Researcher: This site mixes exposed hydrophobic side chains with acids, bases and amides, much of it on beta strands. How does a small helical binder cover the greasy parts without stranding the polar ones? The target is a lytic transglycosylase from Stenotrophomonas, possibly just one domain, and the binder has 89 residues.

Target: MTELHYCDFWFSAKKSARNIINESEAKSRHENHARYTVLVGSTTTPSAIVDVLLGKDMIGVDFLDEHLRERLTYQFQRVASDKLFLSMVVHREFTGKSDNVAKGTCYIFNEDGRLTIIKEAFSPHHLEECSTTHDPIGNYEPVPVFGHYSGLIAEER

Starting binder: MKSFSELFSDDEKKAFSEASKLSVELQQLIAEDSNNAGQLKKILKRINQLKKIFKKSDNEEFKIIGKSLIFNLEKDSEQVSVIIEEKKK

Predicted structure:
Amino acid sequence: MTELHYCDFWFSAKKSARNIINESEAKSRHENHARYTVLVGSTTTPSAIVDVLLGKDMIGVDFLDEHLRERLTYQFQRVASDKLFLSMVVHREFTGKSDNVAKGTCYIFNEDGRLTIIKEAFSPHHLEECSTTHDPIGNYEPVPVFGHYSGLIAEER
Amino acid sequence: MKSFSELFSDDEKKAFSEASKLSVELQQLIAEDSNNAGQLKKILKRINQLKKIFKKSDNEEFKIIGKSLIFNLEKDSEQVSVIIEEKKK
Repeated sequence: MTELHYCDFWFSAKKSARNIINESEAKSRHENHARYTVLVGSTTTPSAIVDVLLGKDMIGVDFLDEHLRERLTYQFQRVASDKLFLSMVVHREFTGKSDNVAKGTCYIFNEDGRLTIIKEAFSPHHLEECSTTHDPIGNYEPVPVFGHYSGLIAEER
Repeated sequence: MKSFSELFSDDEKKAFSEASKLSVELQQLIAEDSNNAGQLKKILKRINQLKKIFKKSDNEEFKIIGKSLIFNLEKDSEQVSVIIEEKKK
């Protein structure tokens, strides 16, 4: 099973966790809809970060590359008491080994099947947009029980 | 297939642009380890203005996108707040 750790925040620019907390504290925050962060695999080089903000009806997921850069992010909105919808996905390509984003693609999913795709390049700066359709069924997930985040951190969607 | 300009008004696109600008400003404050509480306060006012614009809209796609953008802006703002608190000590 994938090793899980918990903290207050992952500082993306500092590539480090703030304030590691134990499982009991993290579970209490989960149950009370207080904010906590899950570090997947490692406290120092996690493969993914899960920001749990159920009190704001949102869960964010960041997938990190070998340089701890946010290569893929998911934003889940809570749309019913036990139902999350993956409403936004951002894929990033970086310049060499730097944190500078070369290209970003943002996917914005509507529950009715509309999909908006926004592509941005930064050298030279260029913005393209289009819209199309998707089958929204694959974007739903149940609200996780504490400790069970596999549905949220699945990259195959 | 519809283009972005066909889905959103000029005012809605300005709101997306403002969210992007706020994100860049916050990421720069985080990267610089800045203790500029005044700048954060101005950013928070701008986030609240955006939040109201997204909430009041009749365009459901704009509102859904707006929720995701606000979530990220509020997350980044919290990180700047922590930096500022640390520098007071």

Modeller: Every structure and outcome here is computed, and none has experimental confirmation. Each round makes substitutions in the reference, meaning the best binder so far, and is compared with it.

Researcher: Take phenylalanine 4 to methionine and isoleucine 64 to leucine. Phe4, in the opening loop, rests on target Glu129, while Ile64, in helix 3, grazes the region around target Asn110. Is the pair beneficial?

Modeller: It is predicted to be inconsequential, so the reference stays. Met4 meets target Leu127 and Leu64 meets target Ile108 and Asn110, but binder Glu61 loses its salt bridge to target Arg114. Gains and losses may cancel.

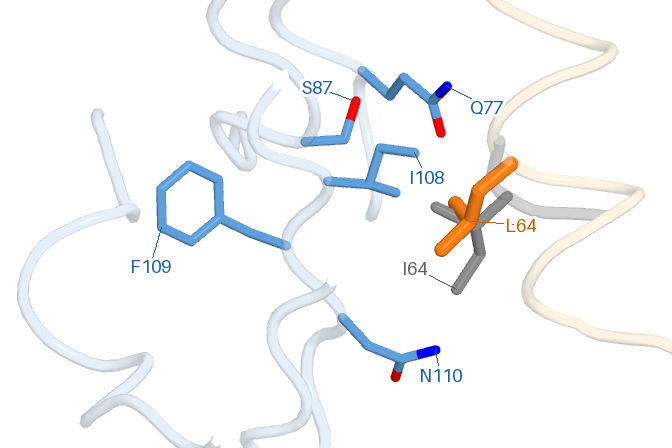
Isoleucine 64 to leucine near target Ile108 and Asn110, with the old side chain gray, the new one orange and target residues blue. Only one of the repeated predictions is pictured each time, with dashes for its possible hydrogen bonds; only those that persist from model to model count as bonds in the text.

Researcher: Do asparagine 72 to tyrosine and glutamine 79 to methionine make the association less stable? Both are in helix 3, where Asn72 hydrogen-bonds to target Gln75 and Gln79 lies against target Phe11.

Modeller: No, the modelled association becomes more stable, and this is the new reference. Tyr72 only skims the target, while Met79 reaches both target Phe9 and Phe11. A flexible nonpolar chain plausibly suits those rings better than an amide, though either substitution could be responsible.

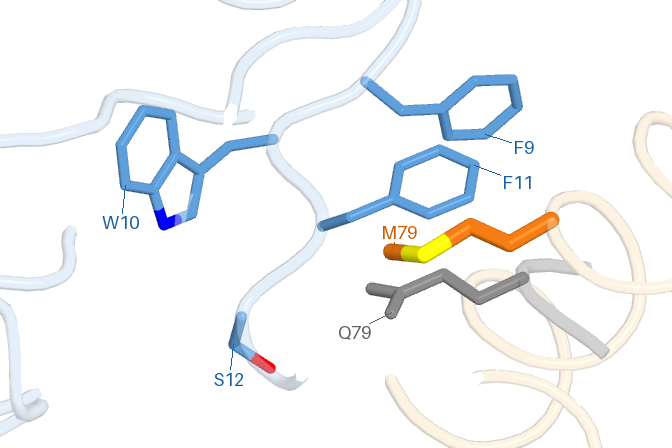
Glutamine 79 to methionine beside target Phe9 and Phe11.

Researcher: Would you keep phenylalanine 8 to isoleucine with phenylalanine 71 to tyrosine? Phe8, in the opening loop, brushes target Ile118. Phe71, in helix 3, sits against target Asp51, Leu53 and Met58.

Modeller: Drop it; predicted binding suffers. Ile8 has no lasting contact. Tyr71 hydrogen-bonds to target Asp51 and the Gly60 backbone, but the binder repositions and loses contacts elsewhere. Accommodating the hydroxyl may cost more than it returns.

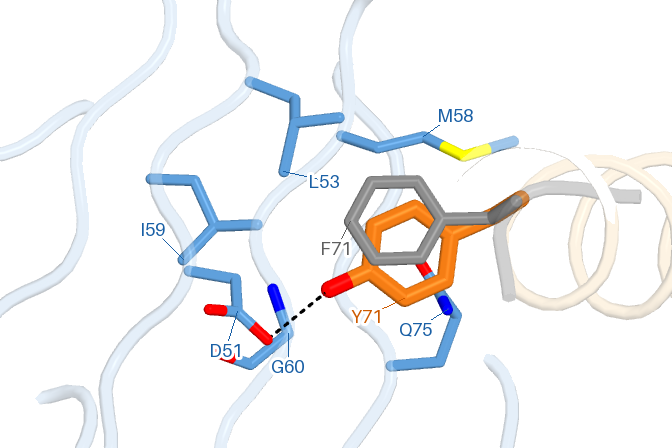
Phenylalanine 71 to tyrosine among target Asp51, Leu53, Met58 and Gly60.

Researcher: In which direction does phenylalanine 71 to tyrosine push binding when paired with glutamate 78 to tryptophan? Glu78, further along helix 3, touches target Phe9 and pairs with target Arg35.

Modeller: Downward, in the prediction. Trp78 lies against both but cannot form the salt bridge. Tyr71 contacts target Met58 and Gln75, without its earlier hydrogen bonds. Both tyrosine variants fall behind, which suggests the plain ring fits better.

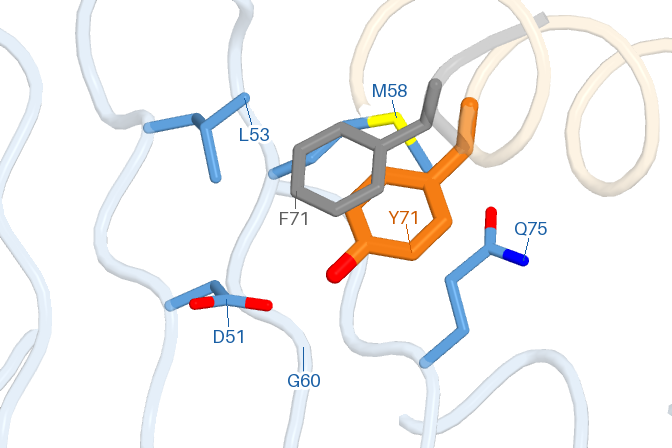
Phenylalanine 71 to tyrosine near target Met58 and Gln75.

Researcher: In helix 1, do serine 20 to lysine and glutamine 27 to phenylalanine compromise recognition? Ser20 has no regular partner, and Gln27 just reaches target Ser12 and Ala13.

Modeller: No, predicted recognition improves, and both substitutions enter the reference. Phe27 settles against target Ala13, while Lys20 stays unengaged. Covering that small nonpolar side chain is the likelier explanation, although a contribution from the lysine can't be excluded.

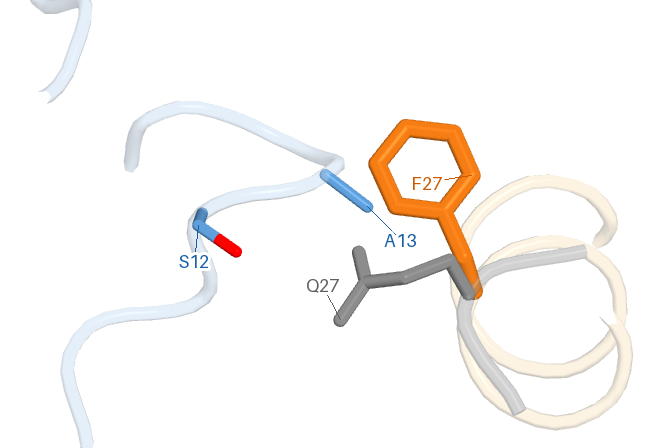
Glutamine 27 to phenylalanine beside target Ser12 and Ala13.

Researcher: Are phenylalanine 71 to glutamine and methionine 79 to phenylalanine beneficial? Phe71 now touches target Asp51, Met58 and Gly60, and Met79 spans target Phe9 and Phe11.

Modeller: No, they are predicted to be strongly detrimental. The binder sits differently, with Gln71 hydrogen-bonding to target Gln75 and Gln77, and Phe79 retaining only target Phe9. Polar bonds probably fail to replace the lost nonpolar cover.

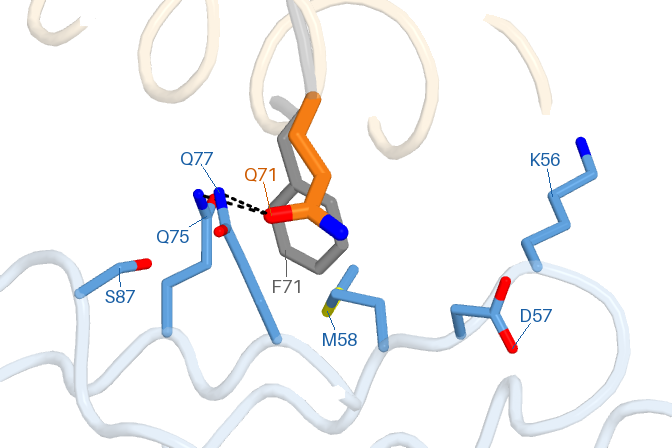
Phenylalanine 71 to glutamine near target Met58, Gln75 and Gln77, with the old binder laid onto the new pose.

Researcher: Do aspartate 33 to tyrosine and glutamate 61 to leucine destabilize the complex? Asp33, in a loop, pairs with target Lys14. Glu61, in helix 3, touches target Ile108 and Thr116, hydrogen-bonds to Asn110 and pairs with Arg114.

Modeller: Yes, the computed association is much less stable. Tyr33 hydrogen-bonds to target Arg18, and Leu61 keeps only the nonpolar contacts. Removing the acids likely leaves target Lys14 and Arg114 poorly compensated.

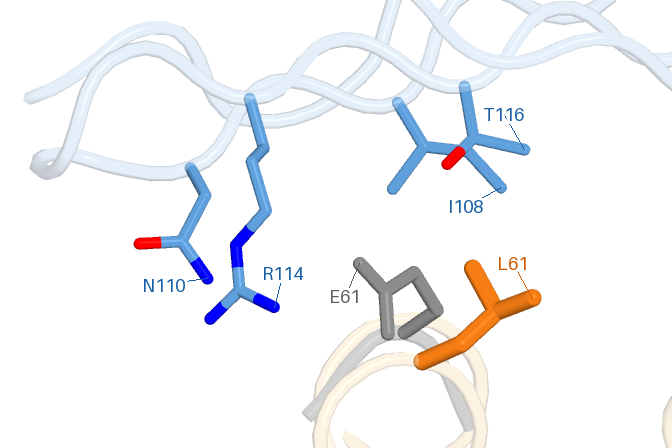
Glutamate 61 to leucine among target Ile108, Asn110, Arg114 and Thr116.

Researcher: Keep or drop isoleucine 64 to arginine with methionine 79 to isoleucine? Ile64 now nestles against target Ser87 and Ile108, and Met79 against the target's phenylalanine pair.

Modeller: Drop it; expected binding suffers badly. Ile79 still reaches both rings, but Arg64 makes only glancing contacts. I suspect a long, charged chain fits poorly where a compact hydrophobe sat.

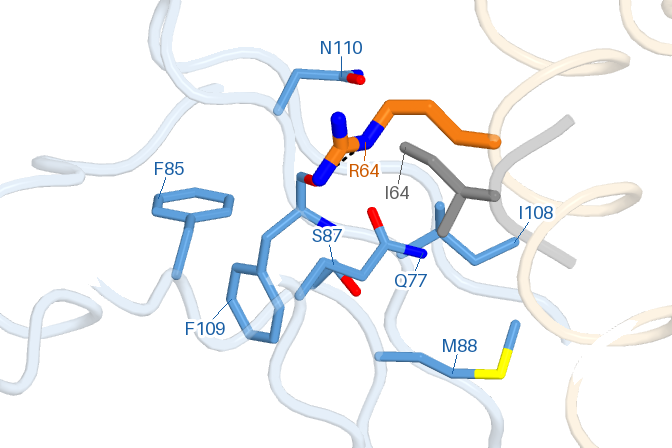
Isoleucine 64 to arginine near target Gln77, Ser87, Ile108 and Asn110.

Researcher: Which way does binding go with lysine 2 to arginine and glutamate 61 to leucine? Lys2 bonds backbone to backbone with target Glu129, and Glu61 has its partners around target Arg114.

Modeller: Sharply downward, as modelled. Arg2 gains a salt bridge to target Glu129, but Leu61 again forfeits the polar links to target Asn110 and Arg114. With Asp33 intact this time, suspicion falls more firmly on the leucine.

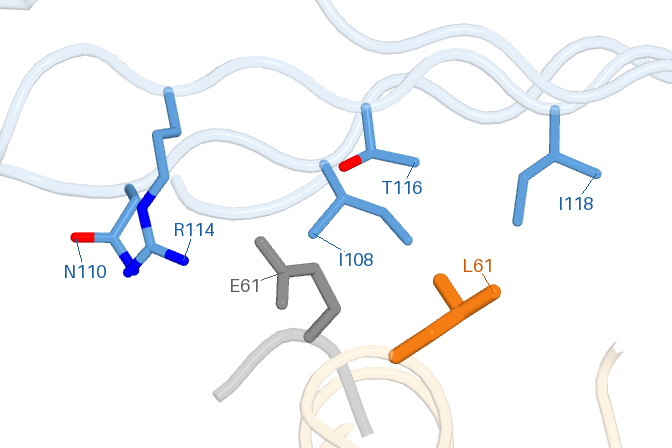
Glutamate 61 to leucine beside target Asn110, Arg114 and Ile118.

Researcher: Do glutamate 60 to lysine and valine 82 to phenylalanine, both in helix 3, compromise recognition? Glu60 hovers near target Asn110 and Arg114, and Val82 touches target Phe9.

Modeller: No, predicted recognition is essentially unaffected, and the reference stands. Lys60 pairs with target Asp112 but also approaches the positive Arg114, so attraction and repulsion may balance. Phe82 finds no partner beyond the valine's.

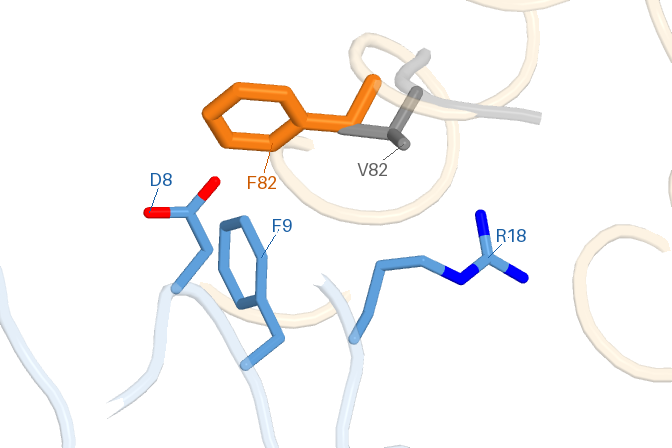
Valine 82 to phenylalanine near target Asp8, Phe9 and Arg18.

Researcher: Is there any benefit in phenylalanine 8 to leucine with valine 24 to glutamine? Phe8 now leans on target Ile118, while Val24, in helix 1, makes no consistent contact.

Modeller: Yes, a benefit is predicted, and this becomes the reference. Neither new side chain holds the target, so their own contacts don't explain it. The opening loop may settle more favorably, since binder Phe4 takes over target Ile118 and binder Ser3 hydrogen-bonds to target Glu129.

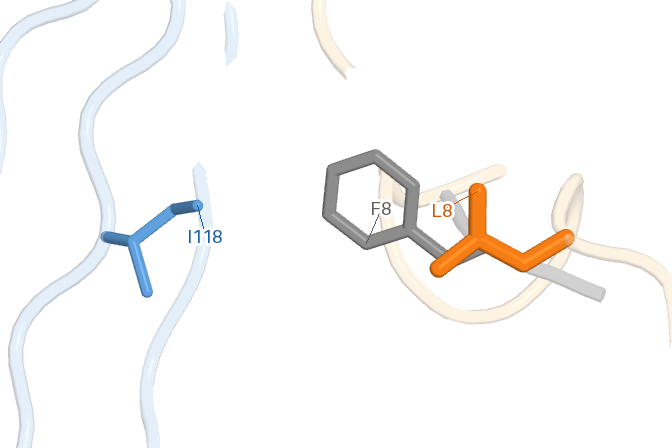
Phenylalanine 8 to leucine near target Ile118.

Researcher: Do serine 17 to threonine and tyrosine 72 to glutamate weaken the association? Ser17, in helix 1, has no fixed partner. Tyr72 lies loosely over a patch including target Asp51, Asp62 and Gln75.

Modeller: Yes, it is predicted to be far less stable. Thr17 stays unengaged, Glu72 hydrogen-bonds to target Gln75, and the opening loop loses bonds to target Glu129. A carboxylate near those aspartates is probably repelled.

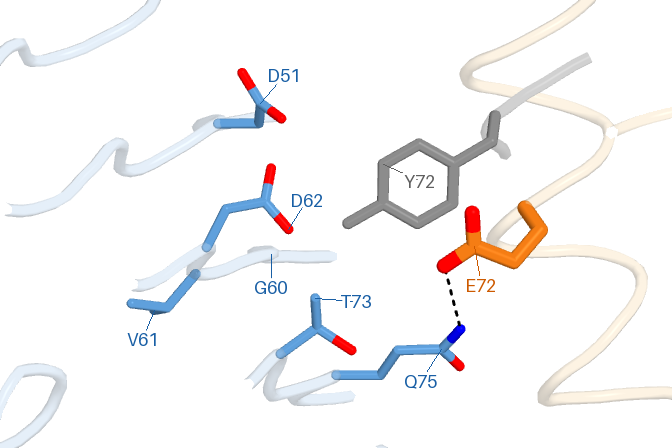
Tyrosine 72 to glutamate near target Asp51, Asp62 and Gln75.

Researcher: Would you keep tyrosine 72 to glutamate, over that same patch, alongside phenylalanine 16 to tyrosine? Phe16, in helix 1, doesn't normally reach the target.

Modeller: Drop it; computed binding falls steeply. The binder moves, Tyr16 meets target Leu127, and Glu72 finds no stable partner. That again fits charge repulsion, or the loss of the ring's loose cover.

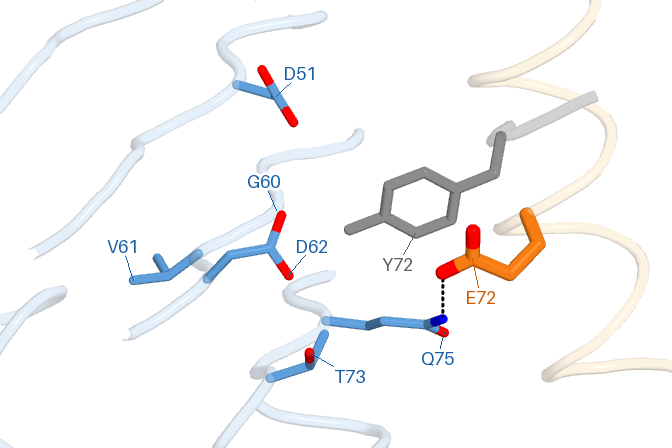
Tyrosine 72 to glutamate with target Asp51, Gly60, Asp62 and Thr73.

Researcher: Where do glutamate 6 to glycine, in the opening loop, and phenylalanine 16 to tyrosine push binding? Neither original residue holds the target.

Modeller: Downward, by prediction. Gly6 grazes target Glu129 and Tyr16 grazes target Glu120, while binder Ser3 and Phe4 lose their hydrogen bonds to Glu129. Glycine may loosen the loop, but Tyr16 accompanied the same Ser3 loss before, so either could be at fault.

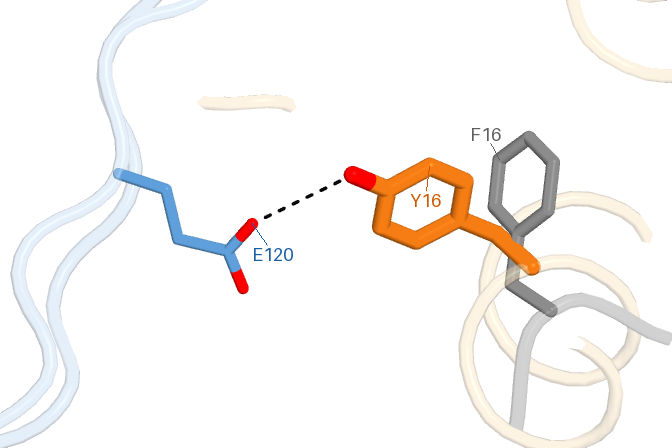
Phenylalanine 16 to tyrosine near target Glu120.

Researcher: Is recognition compromised by isoleucine 53 to threonine and isoleucine 65 to leucine? Ile53, in helix 2, is off the interface. Ile65, in helix 3, contacts target Ile108.

Modeller: No, modelled recognition is about the same, so the reference remains. Thr53 stays clear, and Leu65 switches to target Met88, apparently trading one hydrophobic neighbor for a comparable one.

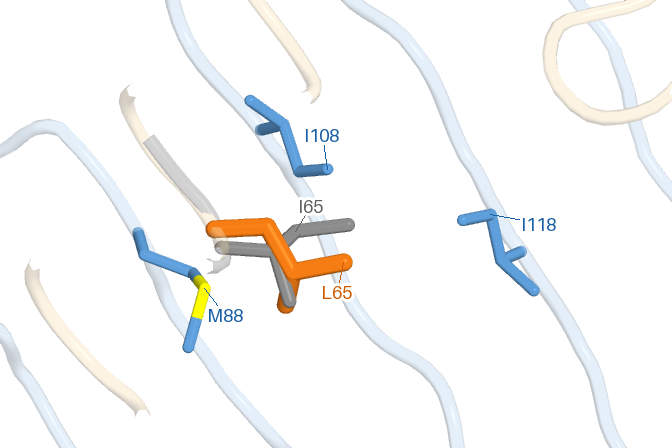
Isoleucine 65 to leucine among target Met88, Ile108 and Ile118.

Researcher: Can alanine 31 to glycine with glutamate 61 to histidine be called beneficial? Ala31, in helix 1, brushes target Ala13, and Glu61 engages target Ile108, Asn110 and Arg114.

Modeller: No, the prediction is heavily detrimental. Gly31 loses contact and may weaken its helix. His61 lies against target Arg114 and hydrogen-bonds to target Thr116, but the salt bridge is gone, suggesting polarity alone is insufficient.

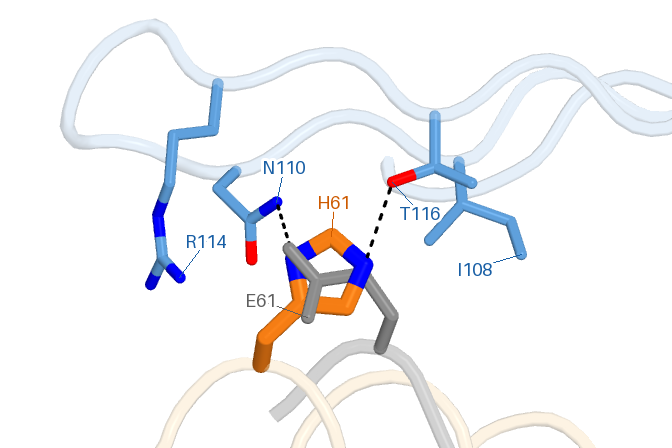
Glutamate 61 to histidine near target Asn110, Arg114 and Thr116.

Researcher: Do phenylalanine 4 to leucine and glutamate 61 to aspartate lower stability? Phe4 covers target Ile118 and Glu129, with a backbone bond to the latter, and Glu61 pairs with target Arg114.

Modeller: Yes, predicted stability declines. Asp61 preserves the glutamate's contacts and adds a hydrogen bond to target Thr116. Leu4 keeps only its backbone bond, while binder Ser3 and Ser5 lose hydrogen bonds to target Glu129. The missing ring seems the likelier cause, though the shorter acid may contribute.

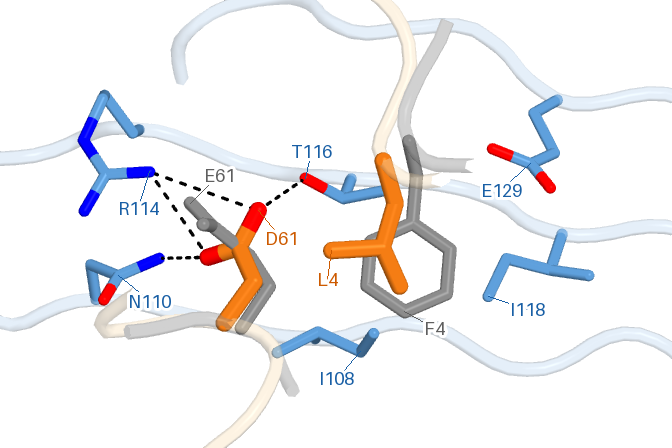
Glutamate 61 to aspartate and phenylalanine 4 to leucine, with target Asn110, Arg114, Ile118 and Glu129.

Researcher: Keep or drop isoleucine 64 to arginine with glutamate 86 to serine? Ile64 touches target Ser87 and Ile108, and Glu86, late in helix 3, pairs with target Arg18.

Modeller: Drop it; predicted binding suffers greatly. Arg64 contacts target Gln77 and Ser87 and hydrogen-bonds to Asn110, but leaves Ile108. Ser86 gives up the salt bridge. Both losses could matter, and arginine now features in two large declines.

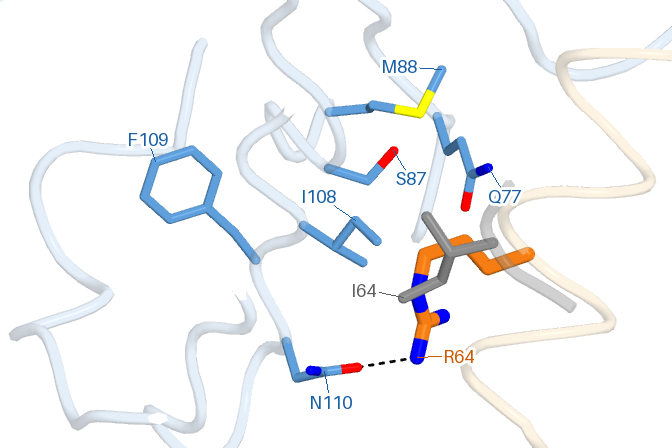
Isoleucine 64 to arginine among target Gln77, Ser87, Ile108 and Asn110.

Researcher: Which design is best overall?

Modeller: The one carrying Leu8, Lys20, Gln24, Phe27, Tyr72 and Met79. It is predicted to bind far better than the starting binder, and its interface is modelled with confidence.

Final binder: MKSFSELLSDDEKKAFSEAKKLSQELFQLIAEDSNNAGQLKKILKRINQLKKIFKKSDNEEFKIIGKSLIFYLEKDSEMVSVIIEEKKK

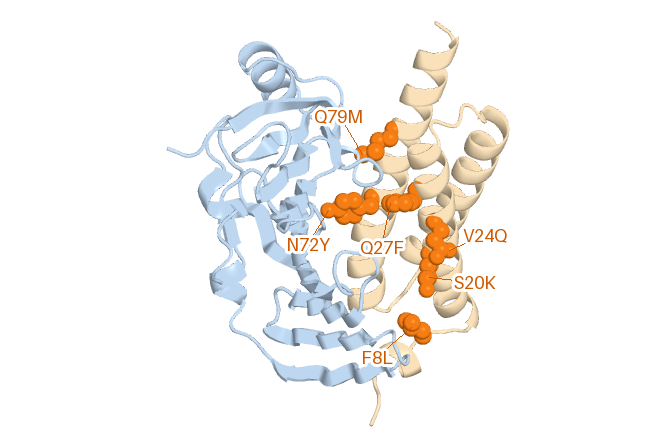
The final complex, with the target pale blue, the binder pale orange and side chains that differ from the start as orange spheres.

Researcher: So what does this target want from a binder?

Modeller: The substitutions came in pairs, so individual preferences are inferences. The predictions favor a helix 3 with nonpolar side chains at the target's greasy spots: Phe71 against Leu53 and Met58, Met79 across Phe9 and Phe11, and compact hydrophobes at 64 and 65 near Ile108 and Met88. They also favor an acid at 61 facing target Arg114. The best design keeps further salt bridges, from binder Asp33, Glu74, Lys75 and Glu86 to target Lys14, Lys56, Asp51 and Arg18, respectively.

Beyond that helix, they favor Phe27 over target Ala13, and an opening loop that places Phe4 on target Ile118 while hydrogen-bonding to Glu129. They argue against removing the charge at 61, putting arginine at 64, adding polar groups at 71, or replacing Tyr72 with an acid beside the target's aspartates.